The target is an Amphi-Trp domain-containing protein from Salinigranum: MTDTDLPDDDTQRLIDRVREELDARSDVERFEVRPADTPGVVATVEGDGGTEHYHVTLERHPDGETKLHWATLGEEPGN

The starting binder is a nanobody, numbered sequentially along its chain: QVQLQESGGGLVQAGGSLRLSCAASGNISSFNGVGWYRQAPGKERELVASIILRRFRNYADSVKGRFTISRDNAKNTVYLQMNSLKPEDTAVYYCAAGNVGSVDPLTLTESDYDYWGQGTQVTVSS

Computed backbone of the complex, before any changes:
């Protein structure tokens, strides 16, 4: 059994947290969240802005808090 | 190092409109969040509007339907269109940018924004 077939507990918790954040939004119609090839997860989001993909990781901050970090995959500057 | 500069504030009659601009030095697209905050005298600074990841827009309940946030990455500029202005909108308006950790509007905090402008006064007369 490989990590790509069955995510570890930390990755599953990140998946669940990202799903929860996206589910809270009324401007998101559909989404998928899956483990990334690197640390973190990839979220695919569909809605009024089209389809976009995000790499989401956990960051530890100096106060000991962990926070999500979202980066748009394949982003180009907008016009 | 990013520097933010607001413009477009001023005095306007109730029911009028203003458009605020926030010009950035440096590459504002390197941050996943931009937004507008405001502070009236004697009150805490509050979120007005934000864009997270060029997609997720958030508005305070008091401005929904009247204010619109937008960004133009080519011009390195963020805008706040303010329509149907009320005396209660009188405040100093601040532009902010940073890497926010959440797209859930209930968890956004000022501490996620690393760079802040100097502010621009908006005064709405009755």
């Amino acid at each position: 059994m490989t990590d790509t077939d069955l995510p570890d507990d930390d990755t599953q918790r990140l998946i669940d947290r990202v799903r929860e954040e996206l589910d809270a939004r009324s401007d998101v119609e559909r989404f998928e969240v899956r483990p990334a090839d690197t640390p973190g997860v990839v979220a695919t989001v569909e809605g009024d802005g089209g389809t976009e993909h995000y790499h989401v990781t956990l960051e530890r901050h100096p106060d000991g808090e962990t926070k999500l970090h979202w980066a748009t995959l394949g982003e180009e500057p907008g016009n | 190092q990013v520097q933010l500069q607001e413009s477009g504030g001023g005095l306007v009659q109730a029911g009028g409109s203003l458009r605020l601009s926030c010009a950035a030095s440096g590459n504002i697209s390197s941050f996943n969040g931009v937004g507008w905050y405001r502070q009236a005298p004697g009150k805490e600074r509050e979120l007005v509007a934000s864009i997270i990841l060029r997609r997720f827009r958030n508005y305070a309940d008091s401005v929904k339907g009247r204010f619109t946030i937008s960004r133009d990455n080519a011009k390195n500029t963020v805008y706040l269109q303010m329509n149907s202005l009320k005396p209660e909108d009188t405040a100093v308006y601040y532009c902010a940018a940073g890497n926010v950790g959440s797209v859930d509007p209930l968890t956004l905090t000022e501490s996620d924004y690393d760079y802040w402008g100097q502010g621009t006064q908006v005064t709405v007369s009755s």

All structures and outcomes here are computed predictions, not laboratory measurements.

Problem: What happens to the binder on changing valine 34 to methionine, arginine 54 to serine, arginine 55 to leucine and asparagine 99 to alanine?

Solution: The design ranks far lower. Originally, Arg54 and Arg55 form salt bridges with target Glu75 and Glu52, while Val34 and Asn99 have no lasting partners. Losing those bridges may matter, but no reliable binding arrangement emerges. The start remains the working design.

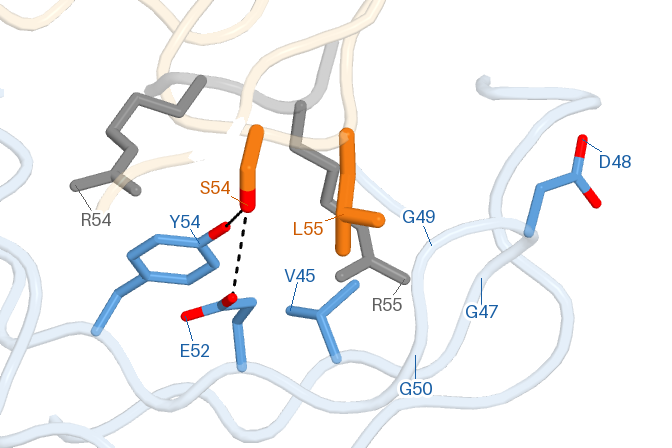
Arginine 55 to leucine and arginine 54 to serine near target Gly50 and Glu52, with old side chains gray, new ones orange and target residues blue. Only one of the repeated predictions is pictured each time, with dashes for its possible hydrogen bonds; only those that persist from model to model count as bonds in the text.

Problem: How does glycine 101 to serine fare?

Solution: It ranks higher and becomes the working design. In the CDR3 loop, Gly101 only grazes target Glu21, Leu68 and Trp70. Serine adds a small side chain and rests against target Lys67, which plausibly explains the gain.

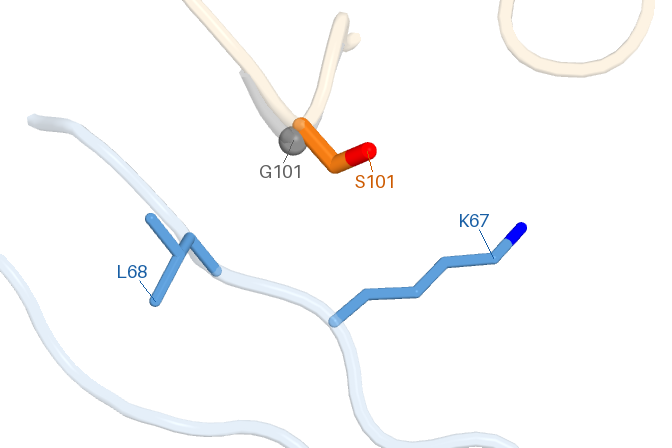
Glycine 101 to serine beside target Lys67 and Leu68.

Problem: What about leucine 53 to aspartate, in CDR2?

Solution: The modelled interaction gets much weaker. Leu53 lies against target Tyr54 and Trp70, whereas the aspartate design cannot be placed with confidence. Burying a charge against these aromatic rings is probably costly.

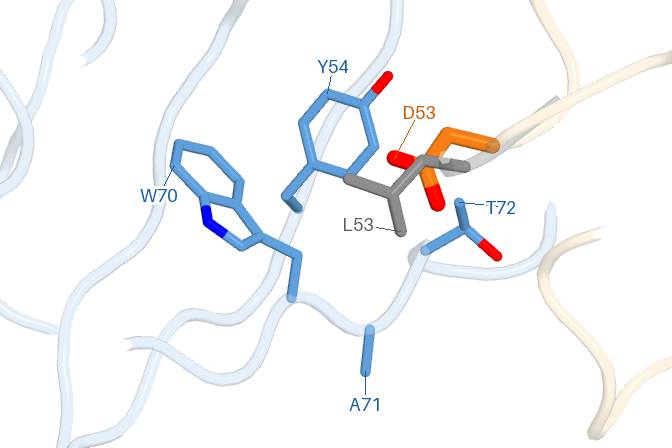
Leucine 53 to aspartate beside target Tyr54 and Trp70.

Problem: What follows from leucine 53 to methionine, arginine 55 to leucine, asparagine 58 to aspartate and proline 105 to aspartate?

Solution: This design ranks far higher, and all four replacements carry forward. The binder repositions. Met53 keeps the aromatic contacts, adds a backbone hydrogen bond to target Tyr54 and reaches target Ala71 and Thr72. Where Arg55 bonded to the target backbone at Asp48 and Gly50, Leu55 nestles against target Val45, Gly47 and Glu52.

Pro105 hardly met the target, but Asp105 contacts its Lys67 and pairs backbones with its Leu68. Asp58 gives up a hydrogen bond to target Arg25, and CDR3 loses its bonds to target Glu21 and Ser101's earlier packing. Better packing and strand pairing may outweigh these losses, though no single replacement can take the credit.

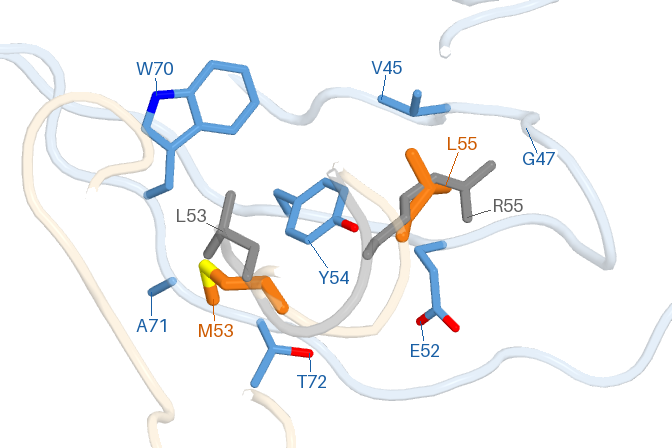
Arginine 55 to leucine and leucine 53 to methionine near target Val45, Tyr54 and Trp70.

Problem: Where do methionine 53 to leucine and arginine 54 to serine leave us?

Solution: The ranking is about level, so the working design stays. Leu53 keeps most of methionine's contacts, while Ser54 loses arginine's salt bridge to target Glu52. That bridge seems dispensable here, unless the replacements offset each other.

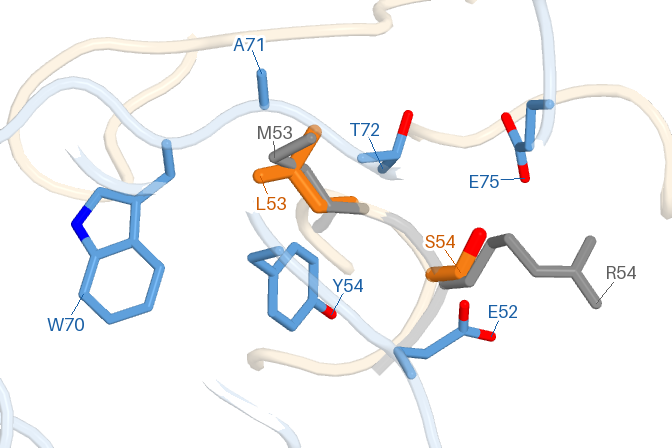
Methionine 53 to leucine and arginine 54 to serine near target Glu52, Tyr54 and Trp70.

Problem: What comes of leucine 55 to lysine, phenylalanine 56 to histidine, serine 102 to glycine and leucine 106 to valine?

Solution: The result ranks far lower, with no dependable structure. In the working design, Phe56 sits among target Leu22, Arg25, Val28, Val45, Tyr54 and Trp70. Making it and Leu55 polar probably suits this largely hydrophobic surface poorly. Trimming Ser102 and Leu106 may also cost contacts with target His69 and Trp70, respectively.

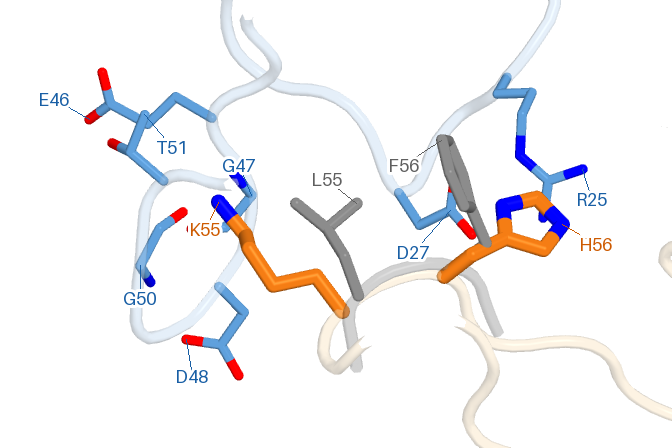
Leucine 55 to lysine and phenylalanine 56 to histidine, laid onto the earlier pose near target Arg25 and Gly47.

Problem: And leucine 55 to lysine, phenylalanine 56 to tyrosine, aspartate 105 to asparagine and leucine 106 to phenylalanine?

Solution: The modelled interaction gets much weaker, and the binder's placement is uncertain. A charge at 55, a hydroxyl at 56 or a ring where Leu106 meets target Arg25 and Trp70 could each disturb packing, but their effects cannot be separated.

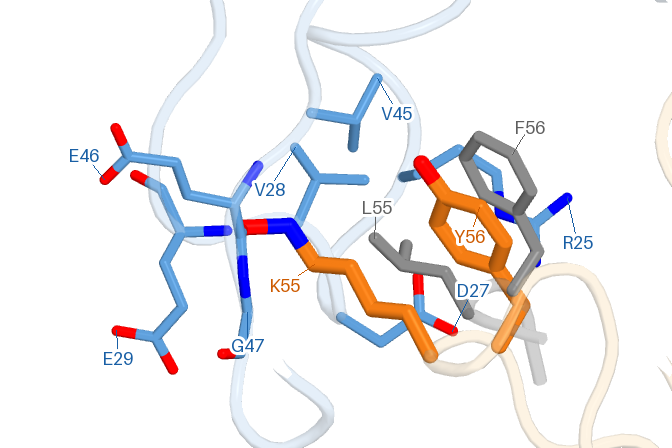
Leucine 55 to lysine and phenylalanine 56 to tyrosine near target Arg25, Val28 and Val45.

Problem: What does aspartate 105 to serine do alone?

Solution: The ranking hardly moves, and Asp105 is retained. Serine loses contact with target Lys67 and a hydrogen bond to target Leu68, while Met53 slips off target Trp70. Backbone pairing with target Leu68 survives, suggesting that it matters more than the charge.

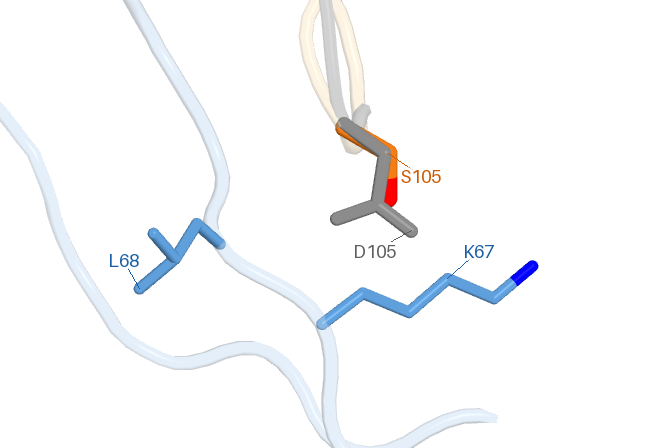
Aspartate 105 to serine beside target Lys67 and Leu68.

Problem: How about serine 101 to lysine?

Solution: It ranks about the same and is not kept. Both residues pair backbones with target Thr72, a bond that needs no particular side chain. Binder Arg57 loses its salt bridge to target Asp48 without evident cost.

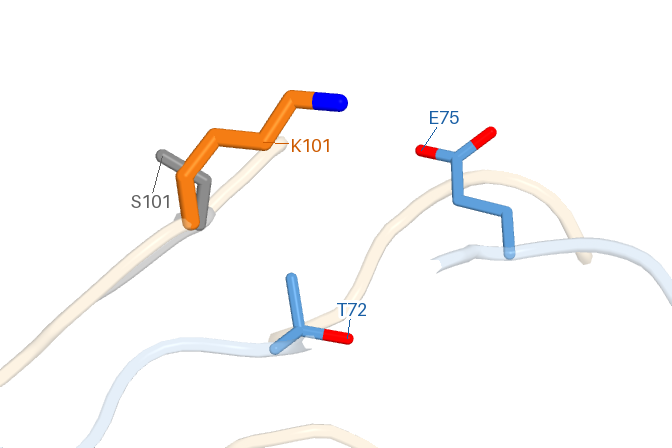
Serine 101 to lysine near target Thr72 and Glu75.

Problem: What results from phenylalanine 56 to tryptophan, arginine 57 to serine, serine 101 to glycine and aspartate 105 to glutamate?

Solution: The design ranks far lower. Trp56 gains a hydrogen bond to target Tyr54 but loses target Trp70, and Ser57 forfeits the bridge to target Asp48. Glu105 brings its negative charge near target Glu21. Backbone bonds persist, including Gly101's, so altered packing and electrostatics are plausible causes.

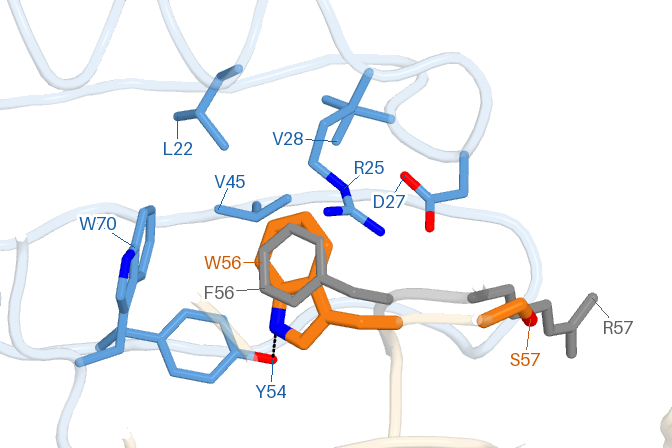
Phenylalanine 56 to tryptophan and arginine 57 to serine near target Arg25, Tyr54 and Trp70.

Problem: How do methionine 53 to leucine and aspartate 104 to threonine fare?

Solution: The modelled interaction gets stronger, giving a new working design. Asp104 bonded to target His69 but sat near the similarly charged target Glu59. Thr104 instead hydrogen-bonds to that glutamate. Leu53 keeps the aromatic contacts while releasing target Ala71 and Thr72. Relief of repulsion is a likely explanation, although Thr104 is not tested alone.

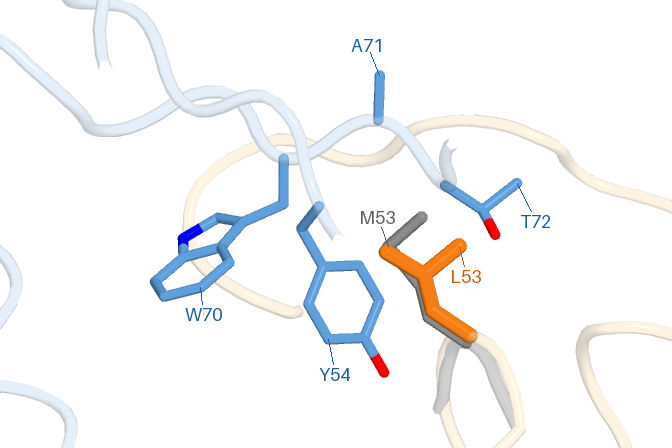
Methionine 53 to leucine beside target Tyr54, Trp70, Ala71 and Thr72.

Problem: What about arginine 54 to lysine, serine 101 to phenylalanine, aspartate 105 to arginine and leucine 106 to aspartate?

Solution: This combination ranks far lower. The binder shifts, Lys54 lacks the bridge to target Glu52, and Phe101 leaves target Thr72 for target His61 and Lys67. Arg105 and Asp106 make no persistent contact, so CDR3 appears to lose much of its hold.

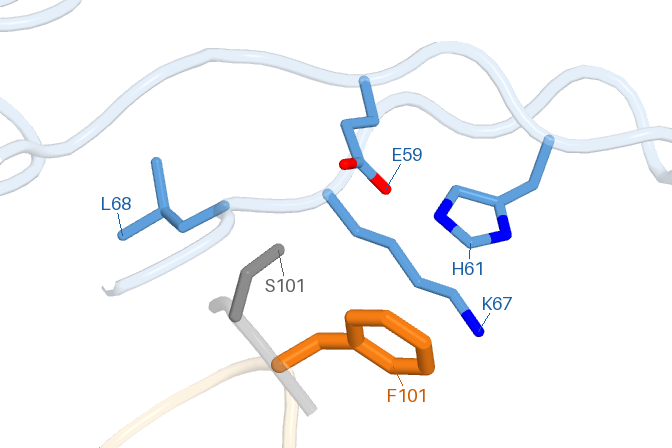
Serine 101 to phenylalanine near target His61 and Lys67, with the old binder laid onto the new pose.

Problem: What follows from leucine 53 to phenylalanine and aspartate 105 to asparagine?

Solution: The design ranks lower. Asn105 preserves aspartate's contacts, but Phe53 loses the backbone bond to target Tyr54. Binder Arg54 and Phe56 also lose target Glu52 and Trp70, respectively, perhaps because the larger ring displaces its neighbours.

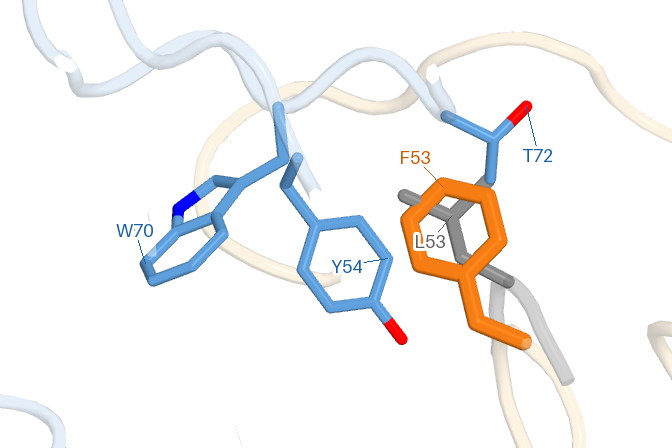
Leucine 53 to phenylalanine beside target Tyr54, Trp70 and Thr72.

Problem: Where do leucine 55 to arginine, aspartate 58 to asparagine, serine 101 to glycine and aspartate 105 to glycine lead?

Solution: The modelled interaction gets weaker. Arg55 trades packing against target Glu52 for a bond to target Gly50, Asn58 only brushes target Arg25, and Phe56 loses target Val45. Both glycines keep their backbone pairing, though Gly105 loses target Lys67. Reduced packing and a floppier loop may both contribute.

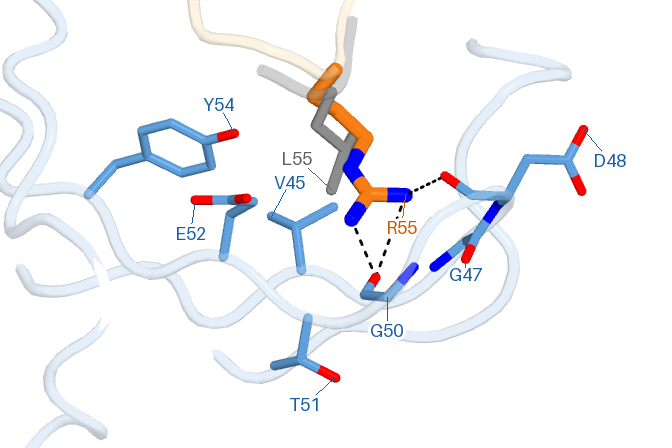
Leucine 55 to arginine near target Val45, Gly50 and Glu52.

Problem: What happens with phenylalanine 56 to methionine and leucine 106 to arginine?

Solution: The pair ranks far lower. Met56 misses target Leu22, Val28 and Val45, which phenylalanine reached. Arg106 gains a salt bridge to target Glu21 but loses leucine's packing and approaches the positive target Arg25. The bridge apparently cannot repay these costs.

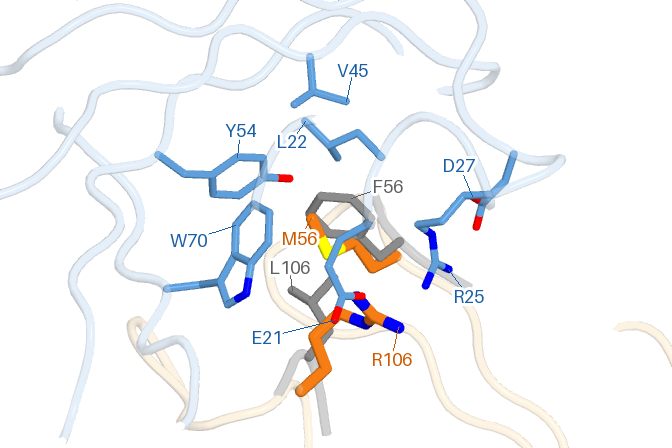
Phenylalanine 56 to methionine and leucine 106 to arginine near target Glu21, Arg25 and Trp70.

Problem: How about leucine 53 to tyrosine, leucine 55 to valine, serine 102 to glycine and aspartate 105 to leucine?

Solution: The modelled interaction gets much weaker. Tyr53 loses target Trp70, the shorter Val55 merely skims its patch, and Gly102 drops the hydrogen bond to target His69. Backbone pairing at binder positions 101 and 105 disappears too, suggesting that both loops loosen.

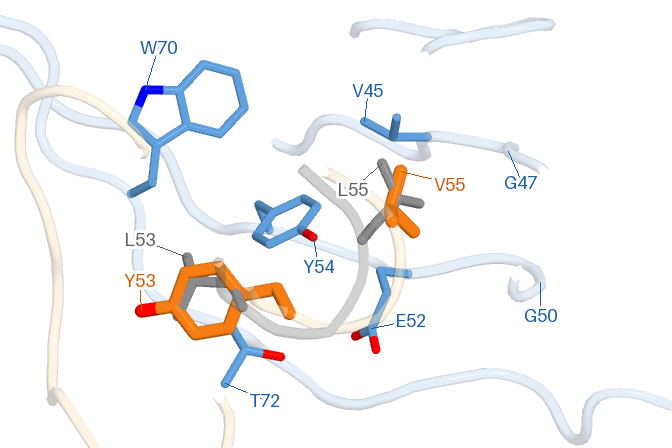
Leucine 55 to valine and leucine 53 to tyrosine near target Val45, Tyr54 and Trp70.

Problem: What comes of arginine 54 to lysine, leucine 55 to tyrosine, serine 101 to leucine and leucine 106 to aspartate?

Solution: It ranks far lower, with no trustworthy arrangement to explain why. Tyrosine may crowd Leu55's place against target Val45 and Gly47, and aspartate is probably a poor substitute for Leu106 against target Trp70.

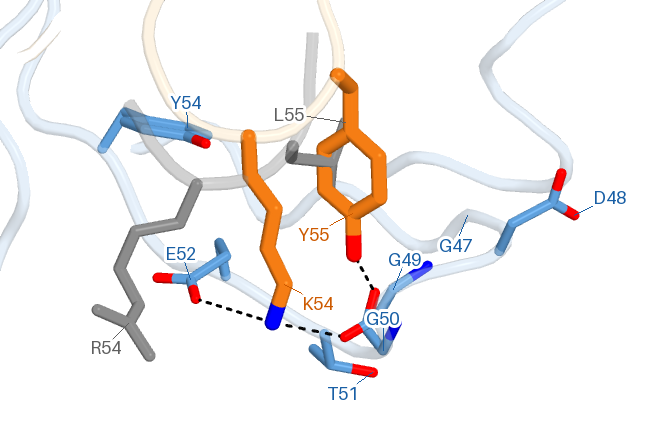
Leucine 55 to tyrosine and arginine 54 to lysine near target Gly47 and Glu52.

The best design overall is the working design that introduces Thr104. It ranks far higher than the start and has a confidently predicted interface. Its new residues are Leu55, Asp58, Ser101, Thr104 and Asp105, with position 53 back at leucine.

Its sequence is: QVQLQESGGGLVQAGGSLRLSCAASGNISSFNGVGWYRQAPGKERELVASIILRLFRDYADSVKGRFTISRDNAKNTVYLQMNSLKPEDTAVYYCAAGNVSSVTDLTLTESDYDYWGQGTQVTVSS

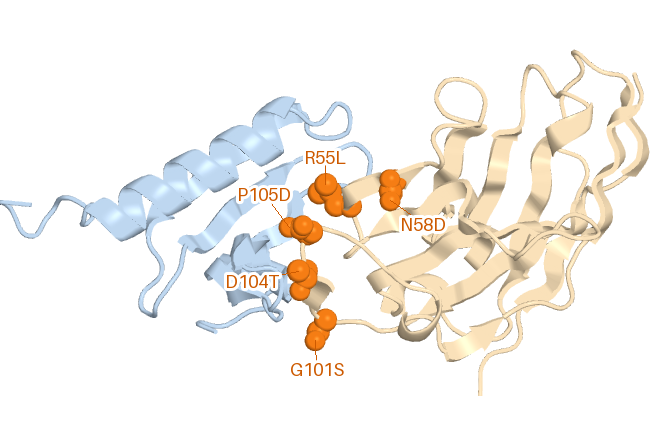
The final complex, with the target pale blue, the binder pale orange and side chains that differ from the start as orange spheres.

Against this target, the predictions favor hydrophobic packing from CDR2: Leu53 on target Tyr54 and Trp70, Leu55 over target Val45 and Gly47, and Phe56 between the target's helix and strands. Binder Arg54 and Arg57 add salt bridges that seem less essential.

In CDR3, they favor backbone pairing from positions 101, 103 and 105 to target Thr72, Trp70 and Leu68, with some side-chain freedom at 101 and 105. Small, neutral hydrogen-bonding residues at 102 and 104 suit target His69 and Glu59, and leucine at 106 covers target Arg25 and Trp70.

They disfavor aspartate at 53. Judging from combined replacements, they also disfavor aromatic rings there, exchanging Leu55, Phe56 or Leu106, and placing like charges beside target Glu21, Arg25 or Glu59.